# Side-chain changes in a nanobody directed at a cyclophilin-like domain

The site on the Cyclophilin TM1367-like domain-containing protein posed a problem of mixed chemistry. Aromatic rings and proline-rich loops offered nonpolar surface, but among them lay arginines, whose charges are costly to bury without a partner. All structures and outcomes described here were computed, not measured, and real binding may differ.

Target: MGTLVLIFESVGEVEVELSGKNPKTVEAIIRATPFESRVNLWGDEIYFRTPVKVPQEVGEEVVELGAVAYWPPGDALCVFFGPTPVSRPGEIRPASPVNVIGRVKGDLERLRKVKQGERVRVEYRP

Starting nanobody: QVQLQESGGGLVQAGGSLRLSCAASGSTSGIFLMGWYRQAPGKEREFVATISRTGYTLYADSVKGRFTISRDNAKNTVYLQMNSLKPEDTAVYYCAVHPLFVSGGSTRNTYWGQGTQVTVSS

Structure prediction before any mutation:
């Protein structure tokens, strides 16, 4: 399986290791690349609108550190690098269920430098 | 710009009930998530409950089964029904709302109310 790459204006390339957990969602994201969007922040979550519109697939209410997921209410990709405002201690919780598509490879701490409203480009590299 | 007005706080005996309200005004069309957080003296602000525009609810473990969040989308108002109140629920309760996406010129992703005091006596 190839690599999804998120290119943030502030920090450059962030590679995502794709998973098989939500294959219809992953396929739809890949088919939509490349695309550009604008960053939104919510606690230790980055999210941004995509051109993809798919329903909840497996759907998870709690995610692992570094998870990358599709959030149906916003047609959005999300990157979780720590707790959200609704997380319980020791967990990372989205505002509502998400289709996990992968996880960030490497260091998550640089994601803290990503700024509200900055550009992000999403590419797929086979 | 969104303005929030909380009401319904007060003093109540343990085991009692209160209903908090929070009305949003201004540029409200983009609000997706509405909710309640609380801060007790000497503690960090903690999540209490949220409700999405479509009705999906989340509760902190400490209030689940005792508190019920609801909203009226037409009035842009969120409610927190607090039953079986305990002294540990004593806090300033803050309403918060989140737009789905931050739009045009704004950097703010969360709007907070001024807070309303809830005091639960034994």

Residues are numbered sequentially along each chain, not by an antibody convention. Initially, the nanobody's CDR1 lay against target W42, W71 and P73, its CDR2 and framework met the loop from P85 to P97, and its CDR3 reached the strands bearing N40, Y47 and R49. Each step altered the running best, at first this starting design, and was compared with it.

## Y56A and L58R

Combining Y56A and L58R in CDR2 was predicted to be strongly deleterious. Y56 had covered target A95, S96 and P97, and L58 had rested against target V86 and R93. The variant could not be placed reliably. Losing the ring and bringing a positive charge near R93 were both plausible causes.

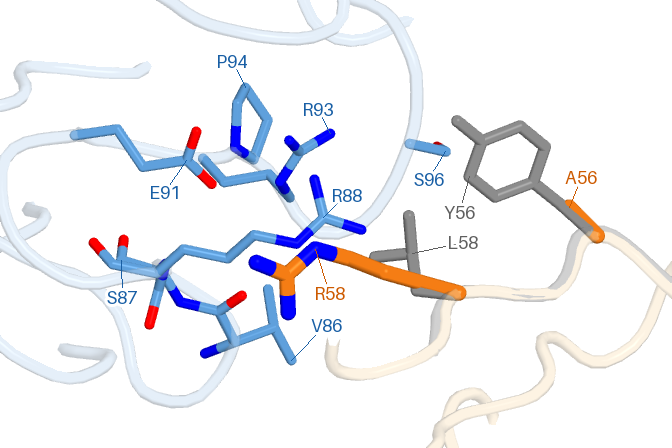
L58R and Y56A overlaid on the earlier pose near target V86, R93 and S96, with old side chains gray, new ones orange and target residues blue. The close-ups each come from a single predicted structure, whose polar contacts are dashed; the description keeps to bonds found in a majority of the models.

## F32L

The CDR1 change F32L was predicted to be beneficial and became the running best. Phenylalanine had contacted target W71 and P73; leucine kept W71 and met G74 instead. Binder L33 gained target A95 and binder N109 hydrogen-bonded to target Y47, although the backbone hydrogen bonds of binder Y59 and L100 disappeared. The smaller side chain may have let the interface settle differently.

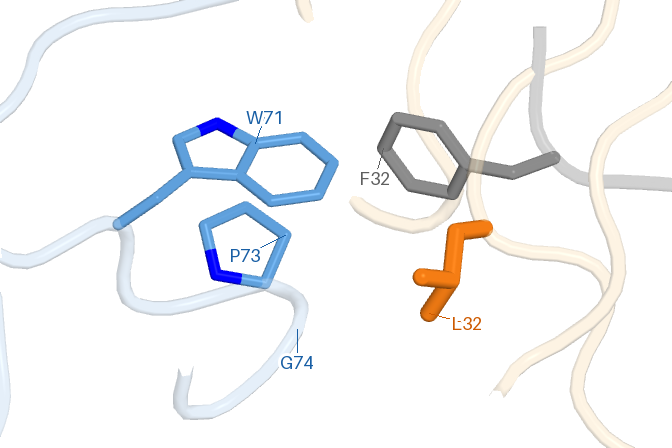
F32L beside target W71, P73 and G74.

## S52H and T110D

With S52H in CDR2 and T110D in CDR3, the design scored far below the running best and had no dependable binding position. Neither original residue had consistently touched the target, so lost contacts did not explain the result.

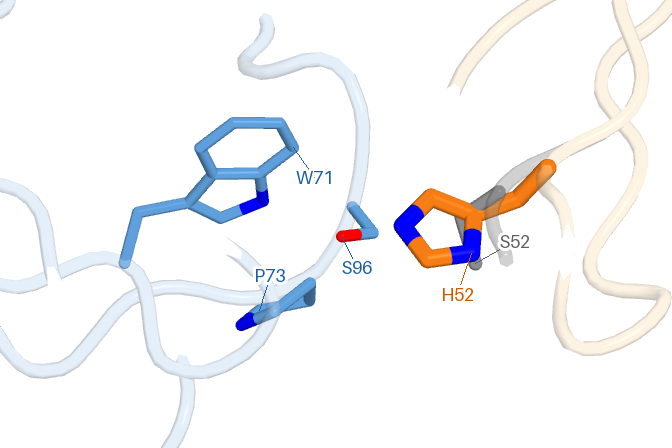
S52H with target W71, P73 and S96.

## L58A and H98M

The pair L58A and H98M was predicted to bind much more weakly, with no well-defined complex. L58 had been nestled against target V86, R93 and A95, whereas H98 in CDR3 only grazed target W42 and Y47. Shortening the leucine was the likelier cause, though it was not isolated.

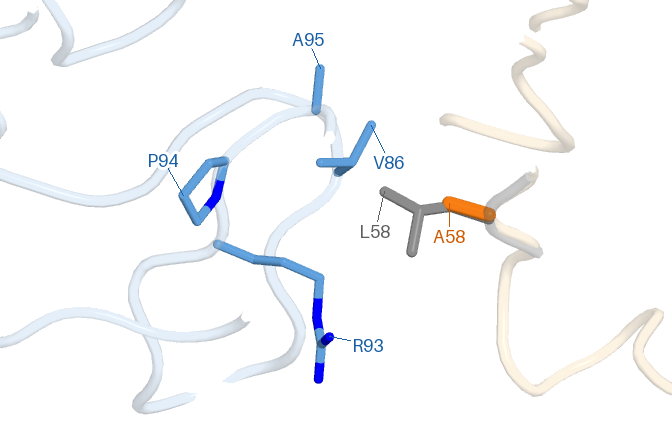
L58A overlaid on the earlier pose, with target V86, R93 and A95.

## T50W and L58E

Introducing T50W and L58E into CDR2 was predicted to be highly deleterious, and the binder's placement became uncertain. T50 had lightly brushed target V86, perhaps leaving too little room for tryptophan. Glutamate might have paired with target R93, but was a poor substitute for leucine against V86 and A95.

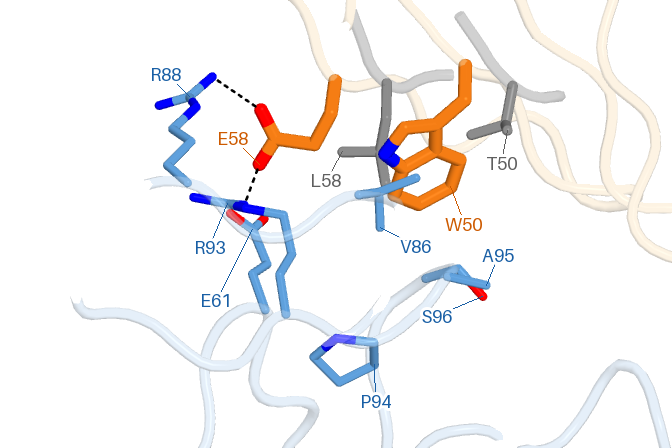
L58E and T50W near target V86, R93 and A95.

## T54F

On its own, T54F in CDR2 scored far below the running best. Threonine had touched target P73, and phenylalanine extended to P72 as well. Meanwhile, binder N109 lost target N40 and its hydrogen bond to Y47, bonding to Q116 instead. The ring may have shifted the binder unfavorably, despite its broader local contact.

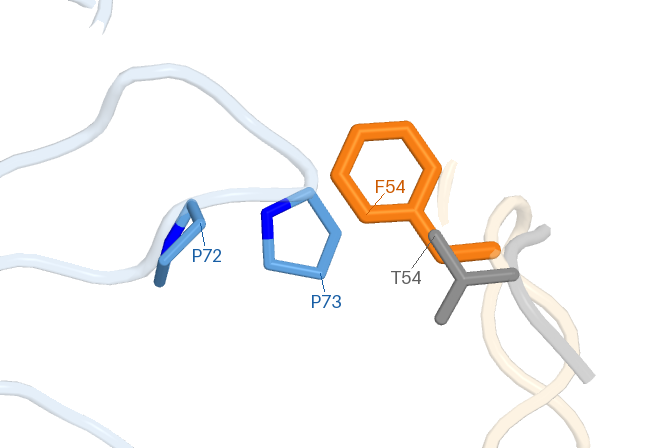
T54F against target P72 and P73.

## F101W and N109Q

The CDR3 changes F101W and N109Q together were predicted to weaken binding greatly. F101 had leaned on target R49, whereas tryptophan lay against R38 and G117, with a backbone hydrogen bond to N40. Glutamine retained target Q116 but lost asparagine's contact with N40 and its hydrogen bond to Y47. Either enlargement may have disturbed the loop's fit.

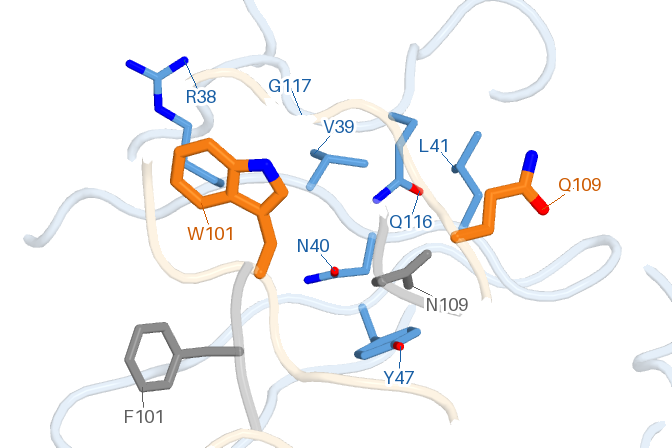
F101W and N109Q among target R38, N40, Y47, Q116 and G117.

## L58G and V102M

Pairing L58G with V102M was predicted to be severely deleterious, leaving no credible arrangement of the complex. Glycine removed the side chain that had met target V86, R93 and A95, while V102 in CDR3 had only skimmed target N40 and Q116. This again pointed to L58, without excluding an effect of methionine.

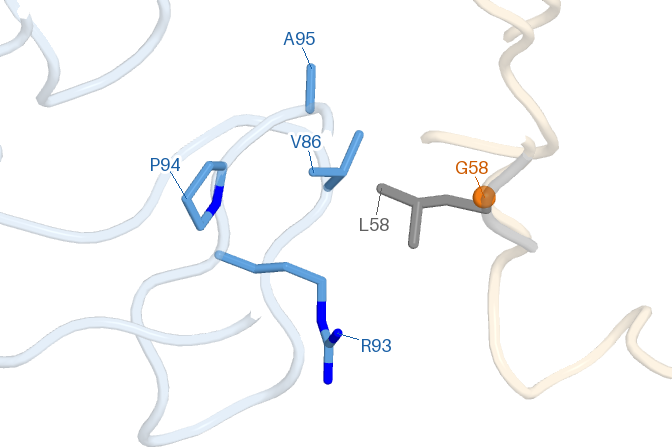
L58G overlaid on the earlier pose, with target V86, R93 and A95.

## Y56H and H98F

The variant carrying Y56H and H98F scored far below the running best and could not be positioned with confidence. Y56 had hydrogen-bonded to target E61 while covering A95 to P97, and the shorter histidine may have been unable to do both. Phenylalanine could also have crowded target W42 and Y47, which H98 had touched only lightly.

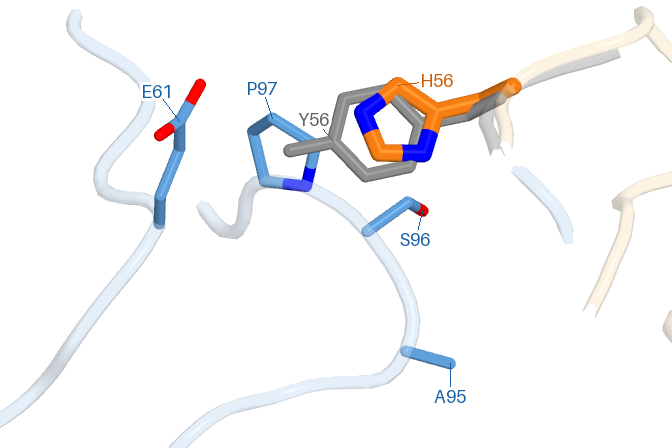
Y56H overlaid on the earlier pose, with target E61, A95, S96 and P97.

## L32G and R53Y

Together, L32G and R53Y were predicted to bind far more weakly. Glycine gave up leucine's contact with target W71 and G74, and tyrosine in CDR2 lost arginine's marginal contact with target P73. Binder H98 and L100 gained hydrogen bonds to target Y47, apparently without compensating. Uncovering W71 was a plausible cause.

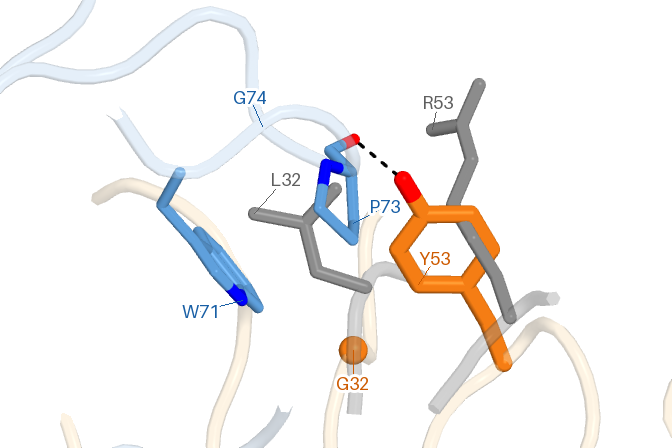
L32G and R53Y near target W71, P73 and G74.

## R53V

R53V was predicted to be neutral and was not kept. Valine, like arginine, merely grazed target P73. The arginine thus seemed dispensable, which strengthened the suspicion that L32G had caused the preceding loss.

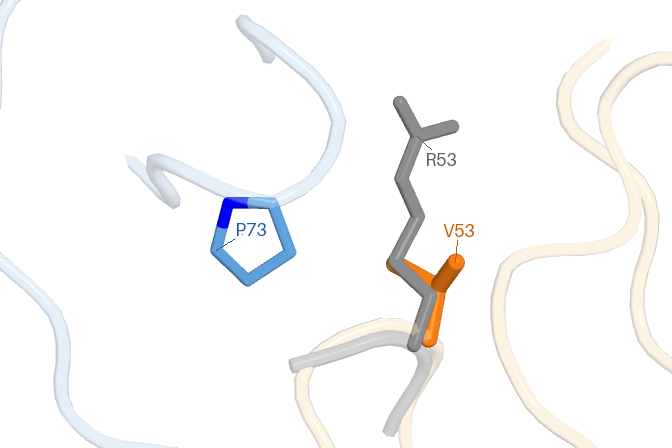
R53V beside target P73.

## Y56V and L100D

The combination of Y56V and L100D was predicted to be strongly deleterious, and no reliable binding mode emerged. Valine could neither hydrogen-bond to target E61 nor offer a flat ring to A95, S96 and P97. L100 in CDR3 had made no persistent contact, so the tyrosine was the more obvious loss.

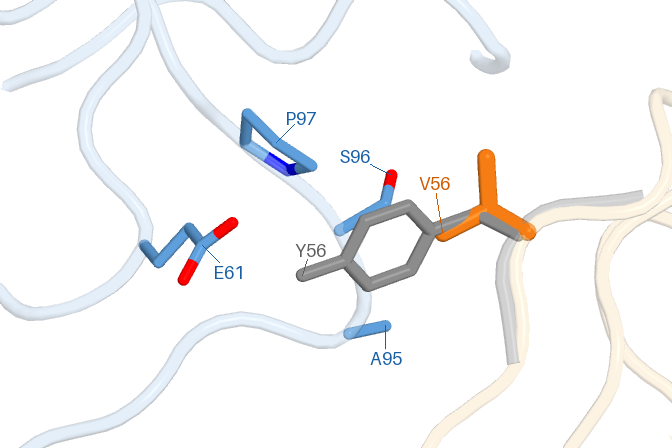
Y56V overlaid on the earlier pose, with target E61, A95, S96 and P97.

## S52T and F101L

With S52T and F101L, the design was predicted to bind more tightly and became the running best. Threonine reached target A95, which serine had not, probably through its added methyl group. Leucine settled against target Y47, whereas phenylalanine had rested on R49. The gain came even though binder N109 lost target N40 and Y47, and could not be assigned to either change alone.

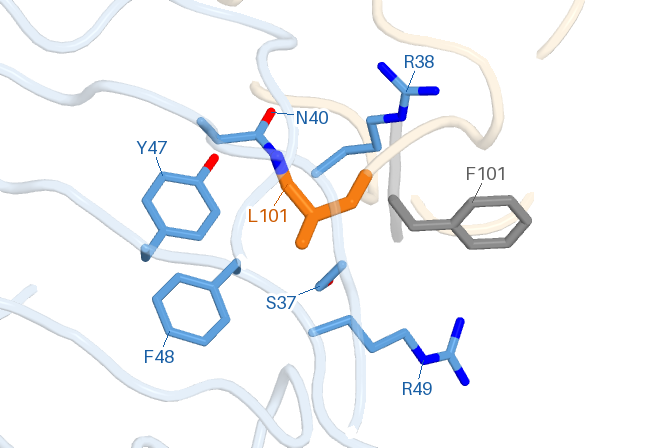
F101L with target N40, Y47 and R49.

## G105D

G105D in CDR3 scored about level with the running best and was not adopted. Neither residue engaged the target consistently, so the added charge presumably faced solvent.

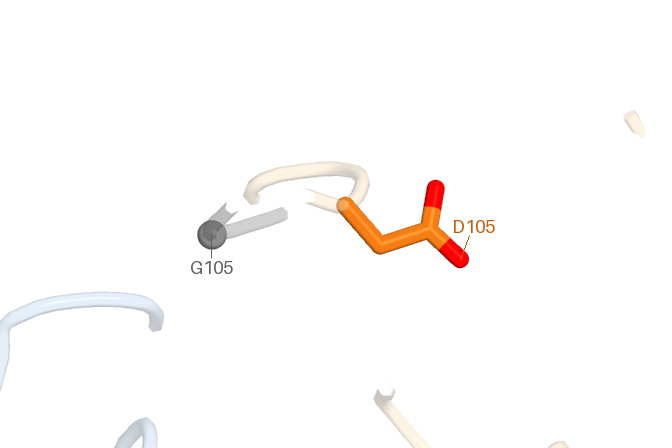
G105D, with the old binder overlaid on the new pose and no target residue close enough to draw.

## H98M

Made alone, H98M was predicted to be neutral, leaving the running best unchanged. Methionine lay more fully against target W42 and Y47 than histidine had, to no evident benefit. This tolerance suggested that L58A had been the damaging change in their earlier pairing, although the background had since changed.

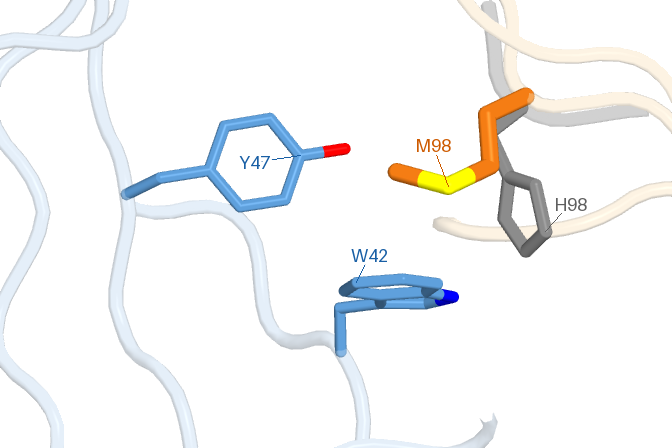
H98M against target W42 and Y47.

## L100D and S103F

The CDR3 pair L100D and S103F was predicted to be beneficial and was retained. Aspartate turned leucine's nonpolar contact with target R49 into a salt bridge. Phenylalanine spread over target R49, T50 and P51, where serine had made no lasting contact. Binder L101 gained a backbone hydrogen bond to R49, and N109 recovered target N40 and Y47.

The changes plausibly suited complementary parts of the arginine, its charged tip and its hydrocarbon stem, but their contributions were not separated. The presence of L100D here also cast further suspicion on Y56V in their earlier pairing.

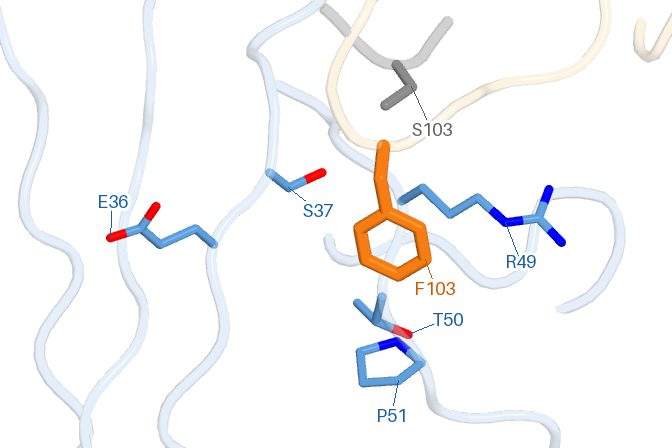
S103F near target R49, T50 and P51, with the old binder overlaid on the new pose.

## The resulting design

The best design overall carried F32L, S52T, L100D, F101L and S103F. It scored far above the starting nanobody, and its interface was modelled with confidence.

Final nanobody: QVQLQESGGGLVQAGGSLRLSCAASGSTSGILLMGWYRQAPGKEREFVATITRTGYTLYADSVKGRFTISRDNAKNTVYLQMNSLKPEDTAVYYCAVHPDLVFGGSTRNTYWGQGTQVTVSS

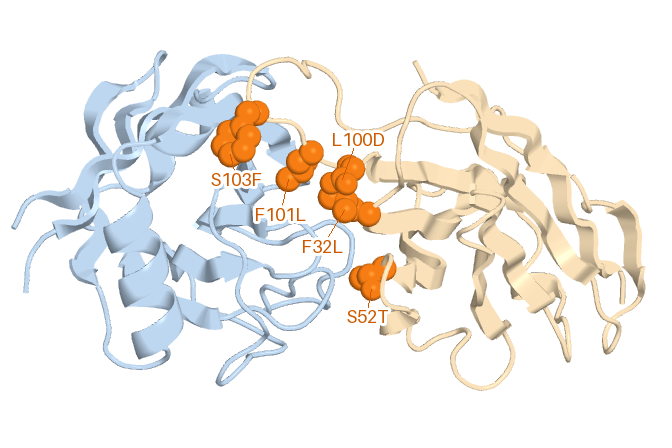
The whole final complex, with the target pale blue, the binder pale orange and the side chains that differ from the start as orange spheres.

## What the predictions favored

Along the target loop from V86 to P97, the predictions favored keeping tyrosine at binder position 56 and leucine at 58. Every variant replacing either fared far worse, though always alongside another change. A small threonine at 52 suited target A95. Binder Y37 and F47 supplied framework contacts to target P85 and V86, and binder D61 formed a salt bridge with R88, but these were never varied.

Against target W71, leucine at binder position 32 was preferred to phenylalanine. Around target Y47 and R49, the favored CDR3 combined an acid at 100, leucine at 101 and an aromatic ring at 103, with N109 hydrogen-bonding to target Y47 and the L41 backbone.

The predictions argued against phenylalanine at binder position 54 and, less directly, against glycine at 32, bulky residues at 50 and 52, and enlarging 101 and 109 together. The single changes at 53, 98 and 105 made little difference. Added bulk was favored only in particular places, and was not by itself a route to tighter predicted binding.